Q: The target is a sulfurtransferase from Gammaproteobacteria.

Target sequence: MTQPEMTRNYTTIELDEDGFLLDPEKWNQELAATLAAHDGLILGEEHRELLLSLRDFYFTHGYAPQERHVCFFHQQDKYCLERLFHDQYREAWRLAGLPNPGEEYKSYM

Starting nanobody, numbered sequentially along the chain: QVQLQESGGGLVQPGGSLRLSCAASGSTFSSLDMGWYRQPPGKQREWVATIRSDGSINYADSVKGRFAISRDNAKNTVYLQMNDLKPEDTAVYYCNAASKRLLSWGQGTQVTVSS

A: All structures and binding effects here come from computational prediction, not from laboratory measurement.

Q: What do M34S and T50K do to the nanobody?

A: Met34 in CDR1 grazes the target's His38, while Thr50 in CDR2 rests against its Ala37 and His38. Computed binding goes down sharply, and no reliable complex emerges. A long, charged lysine may fit poorly against that helix, or serine may weaken the nanobody's core. The starting sequence remains the current lead.

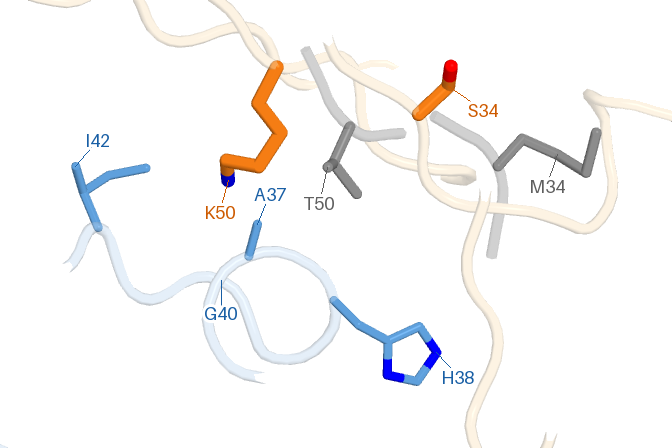
T50K and M34S near target Ala37, His38 and Ile42, with old side chains gray, new ones orange and target residues blue. Throughout, dashed lines are the polar contacts of just the one model drawn; a bond that most other predictions lack is treated as absent in the text.

Q: What about D33N, M34L and A98L?

A: Asp33 in CDR1 and Ala98 in CDR3 lie against the target's His38, which Met34 only brushes. The combination is predicted to be helpful and becomes the current lead. All three positions keep those contacts, though the nanobody's Trp105 leaves target Ile13. Leu98 may cover the histidine ring better, and Asn33 removes a negative charge facing an acidic target, but their contributions cannot be separated.

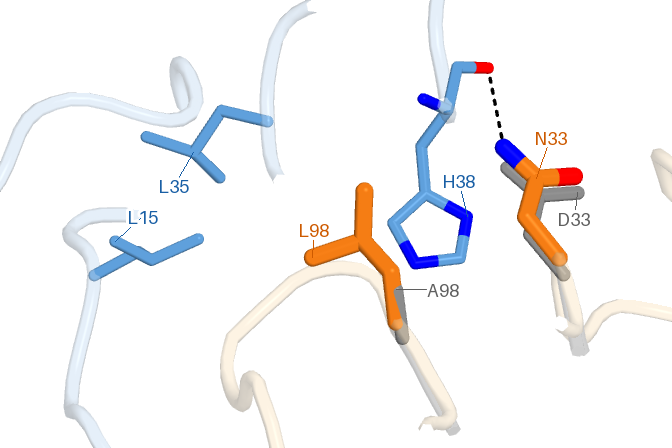
A98L and D33N with target Leu15, Leu35 and His38.

Q: How do S56I and L102E fare?

A: Ser56 in CDR2 has no lasting contact, and Leu102 in CDR3 sits against the target's Thr12 and Glu14. The modelled interaction gets stronger, so both substitutions join the current lead. Ile56 stays clear of the target, and Glu102 keeps only Thr12. These contacts do not explain the gain.

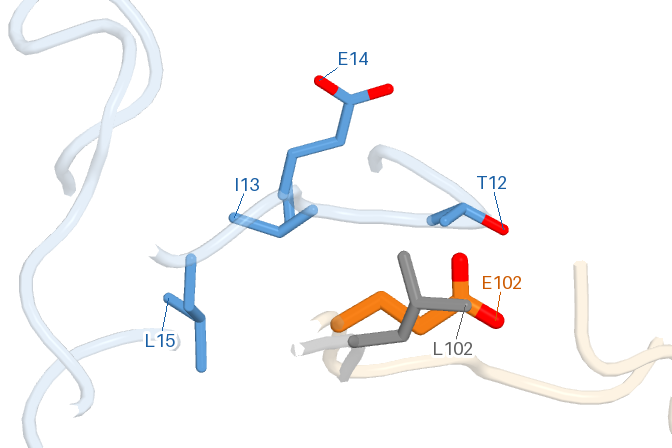
L102E beside target Thr12, Ile13, Glu14 and Leu15.

Q: What happens with N96D and L103R?

A: Both are in CDR3. Asn96 hydrogen-bonds to the target's His38, while Leu103 pairs its backbone with target Ile13 and leans on Thr34. The pair is predicted to be very harmful, leaving no dependable binding arrangement, and is dropped. Either substitution could put a charge where it is poorly exposed to water, which is usually costly.

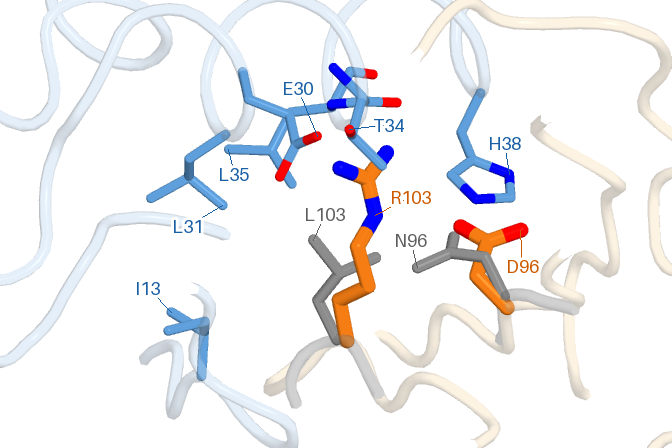
L103R and N96D laid onto the earlier pose, near target Ile13, Leu31, Thr34, Leu35 and His38.

Q: And R101G, L103M and S104E?

A: The backbones of Arg101 and Leu103 bond to the target's Leu15 and Ile13, respectively. Leu103 also touches its Thr34, and Ser104 skims its Thr11 and Thr12. Computed binding falls steeply, with no trustworthy pose, so the current lead stands. Glycine might loosen this strand-like stretch, methionine might fit differently, or glutamate might be repelled by the acidic target.

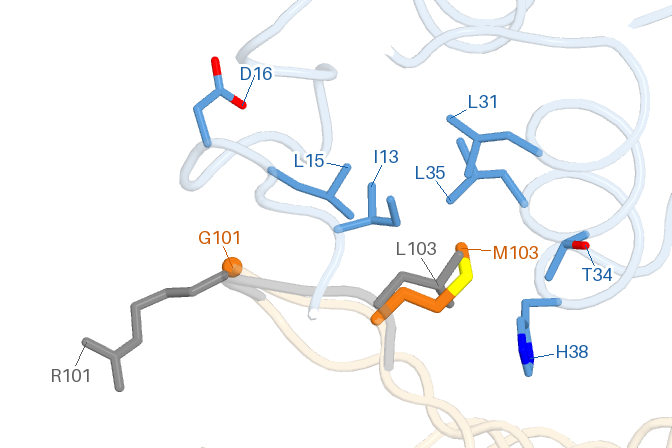
L103M and R101G with target Ile13, Leu15, Asp16, Thr34 and Leu35.

Q: What does G35F do together with N96D?

A: Gly35 in CDR1 is just within reach of the target's His38, the hydrogen-bond partner of Asn96. The modelled interaction gets much weaker, no convincing complex forms, and neither substitution is kept. Asp96 now appears in two poor designs, which makes it suspect, although a phenyl ring could also crowd the helix.

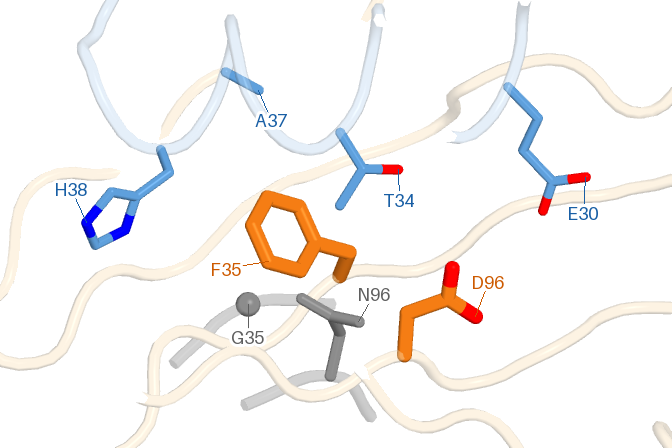
G35F and N96D near target Glu30, Thr34, Ala37 and His38.

Q: How about S99G and R101Y?

A: In CDR3, Ser99 brushes the target's Leu15, and Arg101 makes a backbone hydrogen bond to it. Computed binding goes up, making this the current lead. Tyr101 preserves that bond and lies against target Glu17, as the nanobody's Lys100 now does too. Gly99 has no stable contact. Glycine may let the loop settle closer while the aromatic ring adds contact surface.

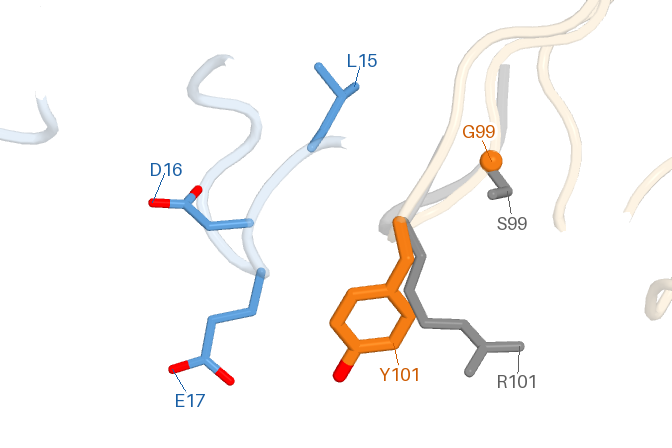
R101Y and S99G beside target Leu15, Asp16 and Glu17.

Q: What follows from K100R and L103Y?

A: Lys100 rests on the target's Glu17, and Leu103 holds its Ile13 and Thr34. This design is predicted to be very harmful and is set aside. Arg100 only skims target Leu15, Asp16 and Glu17. Tyr103 keeps the backbone bond, touches target Ile13, Leu31, Thr34 and Leu35, and hydrogen-bonds to Thr34. The nanobody's Leu98 reaches target Leu35, but Arg52 loses its bond to the backbone of target His38. The larger ring may nudge the helix away, so extra contacts need not mean a better fit.

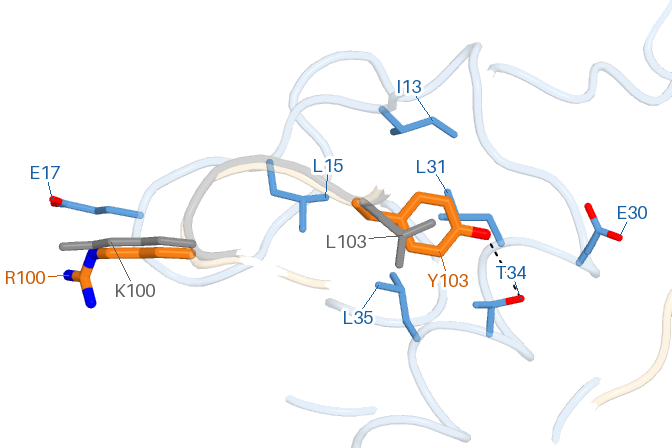
L103Y and K100R with target Ile13, Glu17, Leu31, Thr34 and Leu35.

Q: What do N33Y and N96L give?

A: Asn33 lies against the target's His38, and Asn96 hydrogen-bonds to it. Computed binding goes down heavily, no credible pose remains, and the current lead is unchanged. A leucine side chain cannot make that bond, and tyrosine may be too bulky beside the histidine.

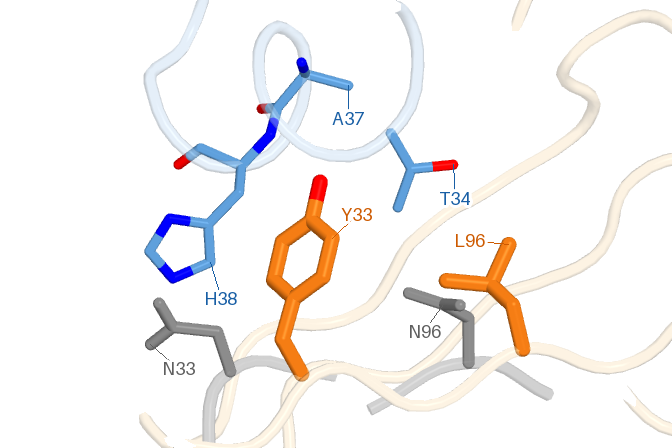
N33Y and N96L near target Thr34, Ala37 and His38.

Q: And N96P with S104G?

A: Asn96 bonds to the target's His38, and in the current lead Ser104 hydrogen-bonds to its Thr12. The modelled interaction gets far weaker, without a reliable structure for the complex, so both are discarded. Each substitution removes a polar side chain, and proline and glycine may also unsettle the two ends of CDR3.

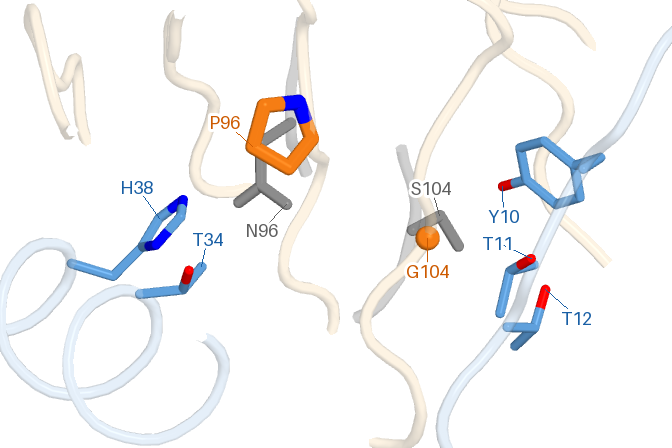
S104G and N96P with target Thr11, Thr12, Thr34 and His38.

Q: What is the effect of T50G and L103I?

A: Thr50 touches the target's Ala37 and His38, while Leu103 meets its Ile13 and Thr34. The pair is predicted to be harmful and is not adopted. Gly50 loses both contacts, and the nanobody's Arg52 lets go of target His38. Ile103 retains the backbone bond and touches target Ile13, Leu31, Thr34 and Leu35, while the nanobody's Tyr37 bonds to that threonine's backbone. Lost support along the helix may outweigh these additions.

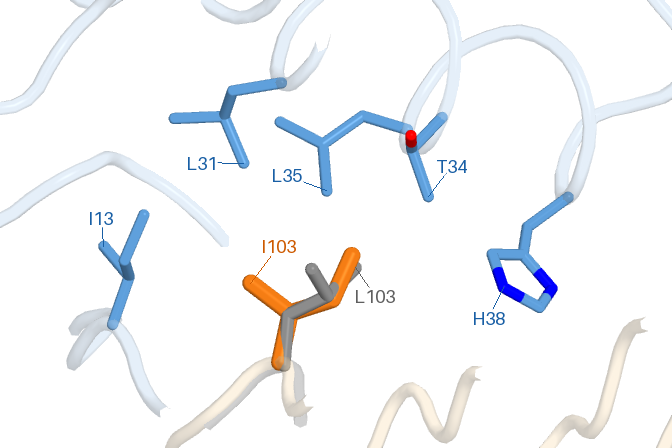
L103I among target Ile13, Leu31, Thr34, Leu35 and His38.

Q: How do E102Q and S104T compare?

A: Glu102 rests on the target's Thr12, and Ser104 hydrogen-bonds to it. Computed binding stays about level, and the current lead is retained. Gln102 keeps its contact, Thr104 only grazes target Thr11 and Thr12, and the nanobody's Gln1 loses its hold on Thr12. Neither the charge at 102 nor these hydrogen bonds appear essential.

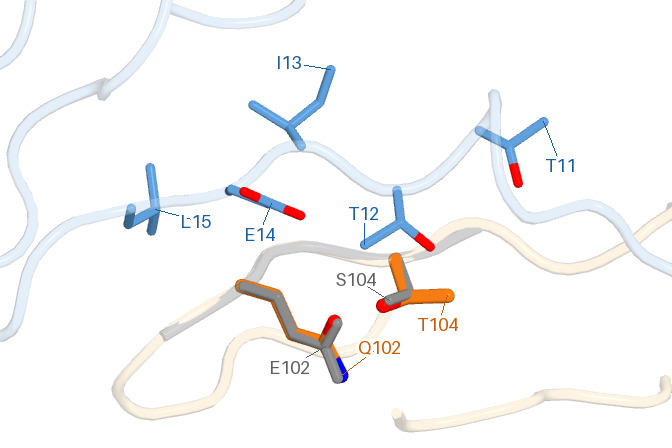
E102Q and S104T along target Thr11, Thr12, Ile13 and Glu14.

Q: What about G35Q and R52T?

A: Gly35 hardly reaches the target's His38, while Arg52 in CDR2 bonds to that residue's backbone. Together they are predicted to be harmless but bring no gain, so they are left out. Gln35 touches and hydrogen-bonds to both target His38 and Ala37, the latter through its backbone. Thr52 makes no lasting contact, and the nanobody's Asn33 and Thr50 leave the histidine. The new bonds may simply offset the losses.

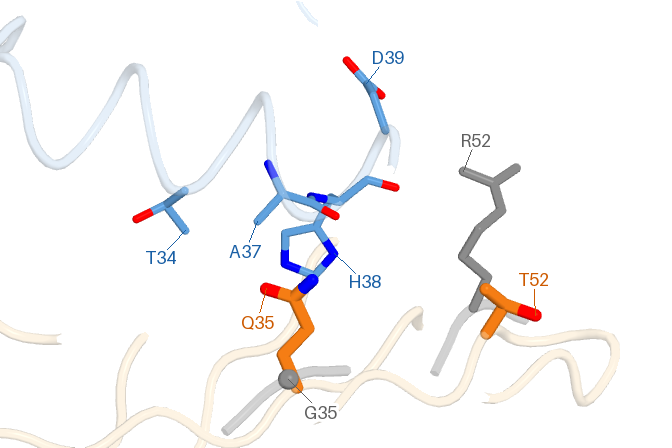
G35Q and R52T near target Thr34, Ala37, His38 and Asp39.

Q: What happens with T50E and L98T?

A: Thr50 and Leu98 both lie against the target's His38, and Thr50 also meets its Ala37. Computed binding drops a long way, with no dependable pose, and the current lead holds. Threonine at 98 offers less nonpolar cover. Position 50 has now fared poorly with lysine, glycine and glutamate, hinting that it needs a small, neutral side chain, though none was tried alone.

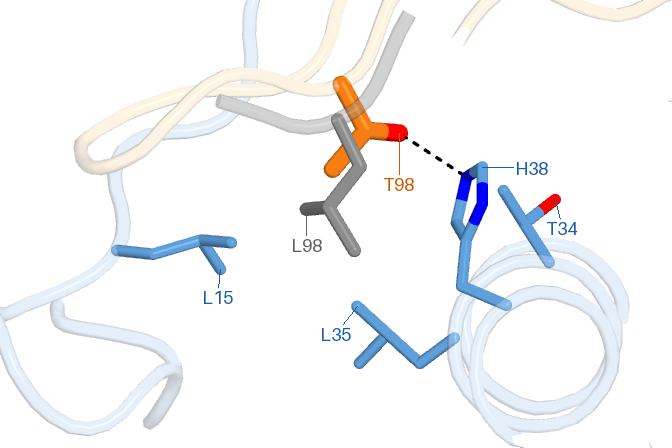
L98T with target Leu15, Thr34, Leu35 and His38.

Q: And L34P with L103S?

A: Leu34 brushes the target's His38, and Leu103 engages its Ile13 and Thr34. The modelled interaction gets much weaker, and the design is dropped. The pose moves, with Ser103 pairing its backbone with target Thr11 instead of Ile13. Pro34 still grazes the histidine. The nanobody's Asn33 and Thr50 gain bonds to the target helix, but its Tyr37 leaves Thr34, and its Gln1 trades Thr12 for Tyr10. Serine may be too small to anchor the strand, and proline may distort the fold.

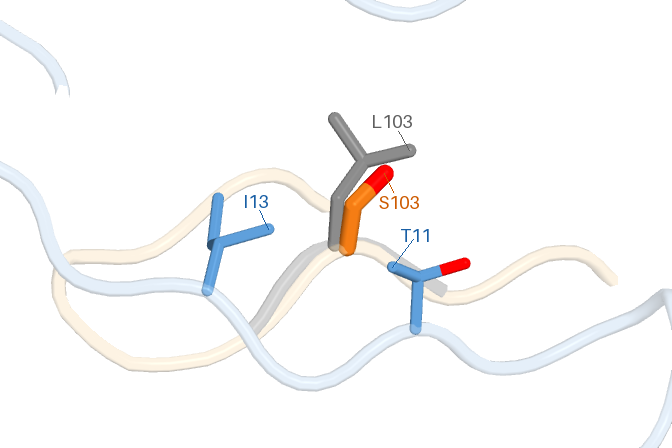
L103S with target Thr11 and Ile13, the old binder laid onto the new pose.

Q: What do N96S, L98V and Y101H do?

A: Asn96 and Leu98 contact the target's His38, while Tyr101 bonds to its Leu15 and covers Glu17. The set is predicted to be strongly harmful and is not kept. Ser96 still bonds to the histidine, Val98 touches it and target Leu35, and His101 keeps the backbone bond but loses Glu17. Elsewhere, the nanobody's Asn33 and Leu103 gain contacts, and Gln1 loses a bond. Three smaller side chains may fit more loosely, but the contacts hardly explain so large a loss.

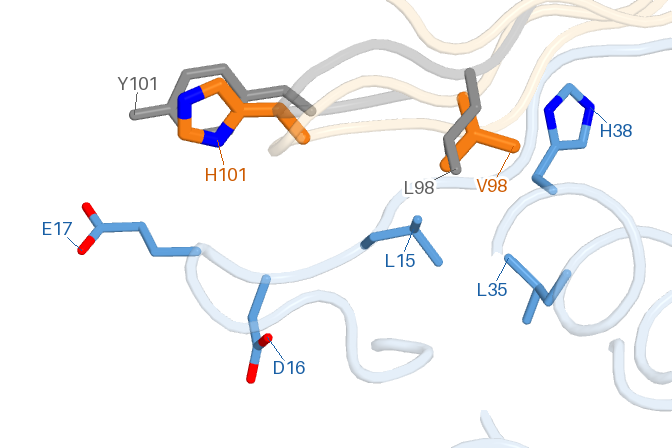
Y101H and L98V with target Leu15, Glu17, Leu35 and His38.

Q: How do R52Q and S104Y fare?

A: Arg52 bonds to the backbone of the target's His38, and Ser104 to its Thr12. Computed binding goes down, so the current lead stays. Gln52 preserves its bond, whereas Tyr104 merely rests on Thr12, which the nanobody's Gln1 no longer lies against. The nanobody's Glu102 also comes close to target Glu14, and repulsion between them may contribute.

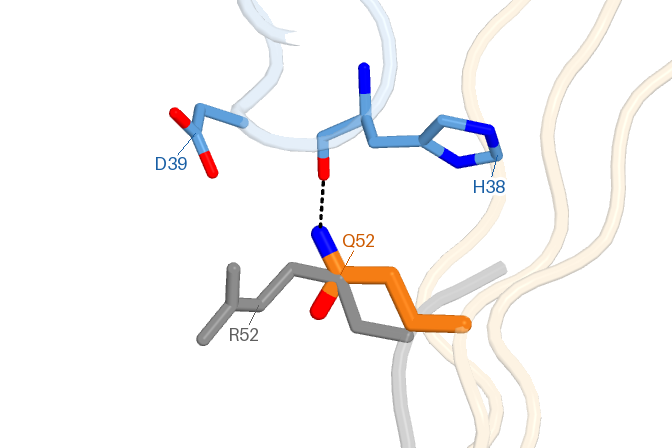
R52Q beside target His38 and Asp39.

Q: Which design is best overall?

A: The one carrying D33N, M34L, S56I, A98L, S99G, R101Y and L102E. Its computed binding is far stronger than the starting nanobody's, and its interface is predicted with confidence.

Final sequence: QVQLQESGGGLVQPGGSLRLSCAASGSTFSSLNLGWYRQPPGKQREWVATIRSDGIINYADSVKGRFAISRDNAKNTVYLQMNDLKPEDTAVYYCNALGKYELSWGQGTQVTVSS

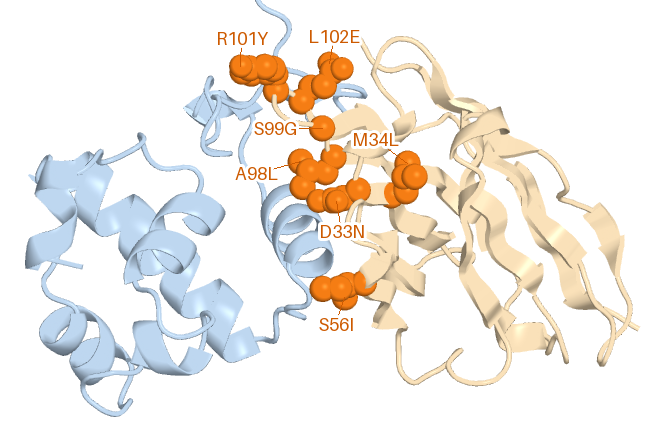
The final complex, with the target pale blue, the nanobody pale orange and the changed side chains as orange spheres.

Q: What does this target want from a binder?

A: The predictions favor a CDR3 that runs alongside the target's strand, with the backbones of Tyr101, Leu103 and Trp105 bonded to target Leu15, Ile13 and Thr11. Leucine is preferred at 103, and Lys100 and an aromatic Tyr101 cover target Glu17. Position 102 accepts glutamate or glutamine, and 104 a small hydroxyl side chain.

Around the target's His38, they favor neutral, polar Asn33 and Asn96, nonpolar Leu98 and compact Thr50, with Arg52 reaching the backbone. The framework, never varied, completes the interface: Tyr37 and Trp105 on target Thr34, Trp47 on Ala37 and Ile42, and Arg45 in a salt bridge with Glu30.

The predictions argue against replacing Asn96 or Leu103, putting a charge at 50, shrinking Leu98, or adding bulky rings at 33, 35 or 104. Since substitutions always came in groups, these preferences are inferences from combinations.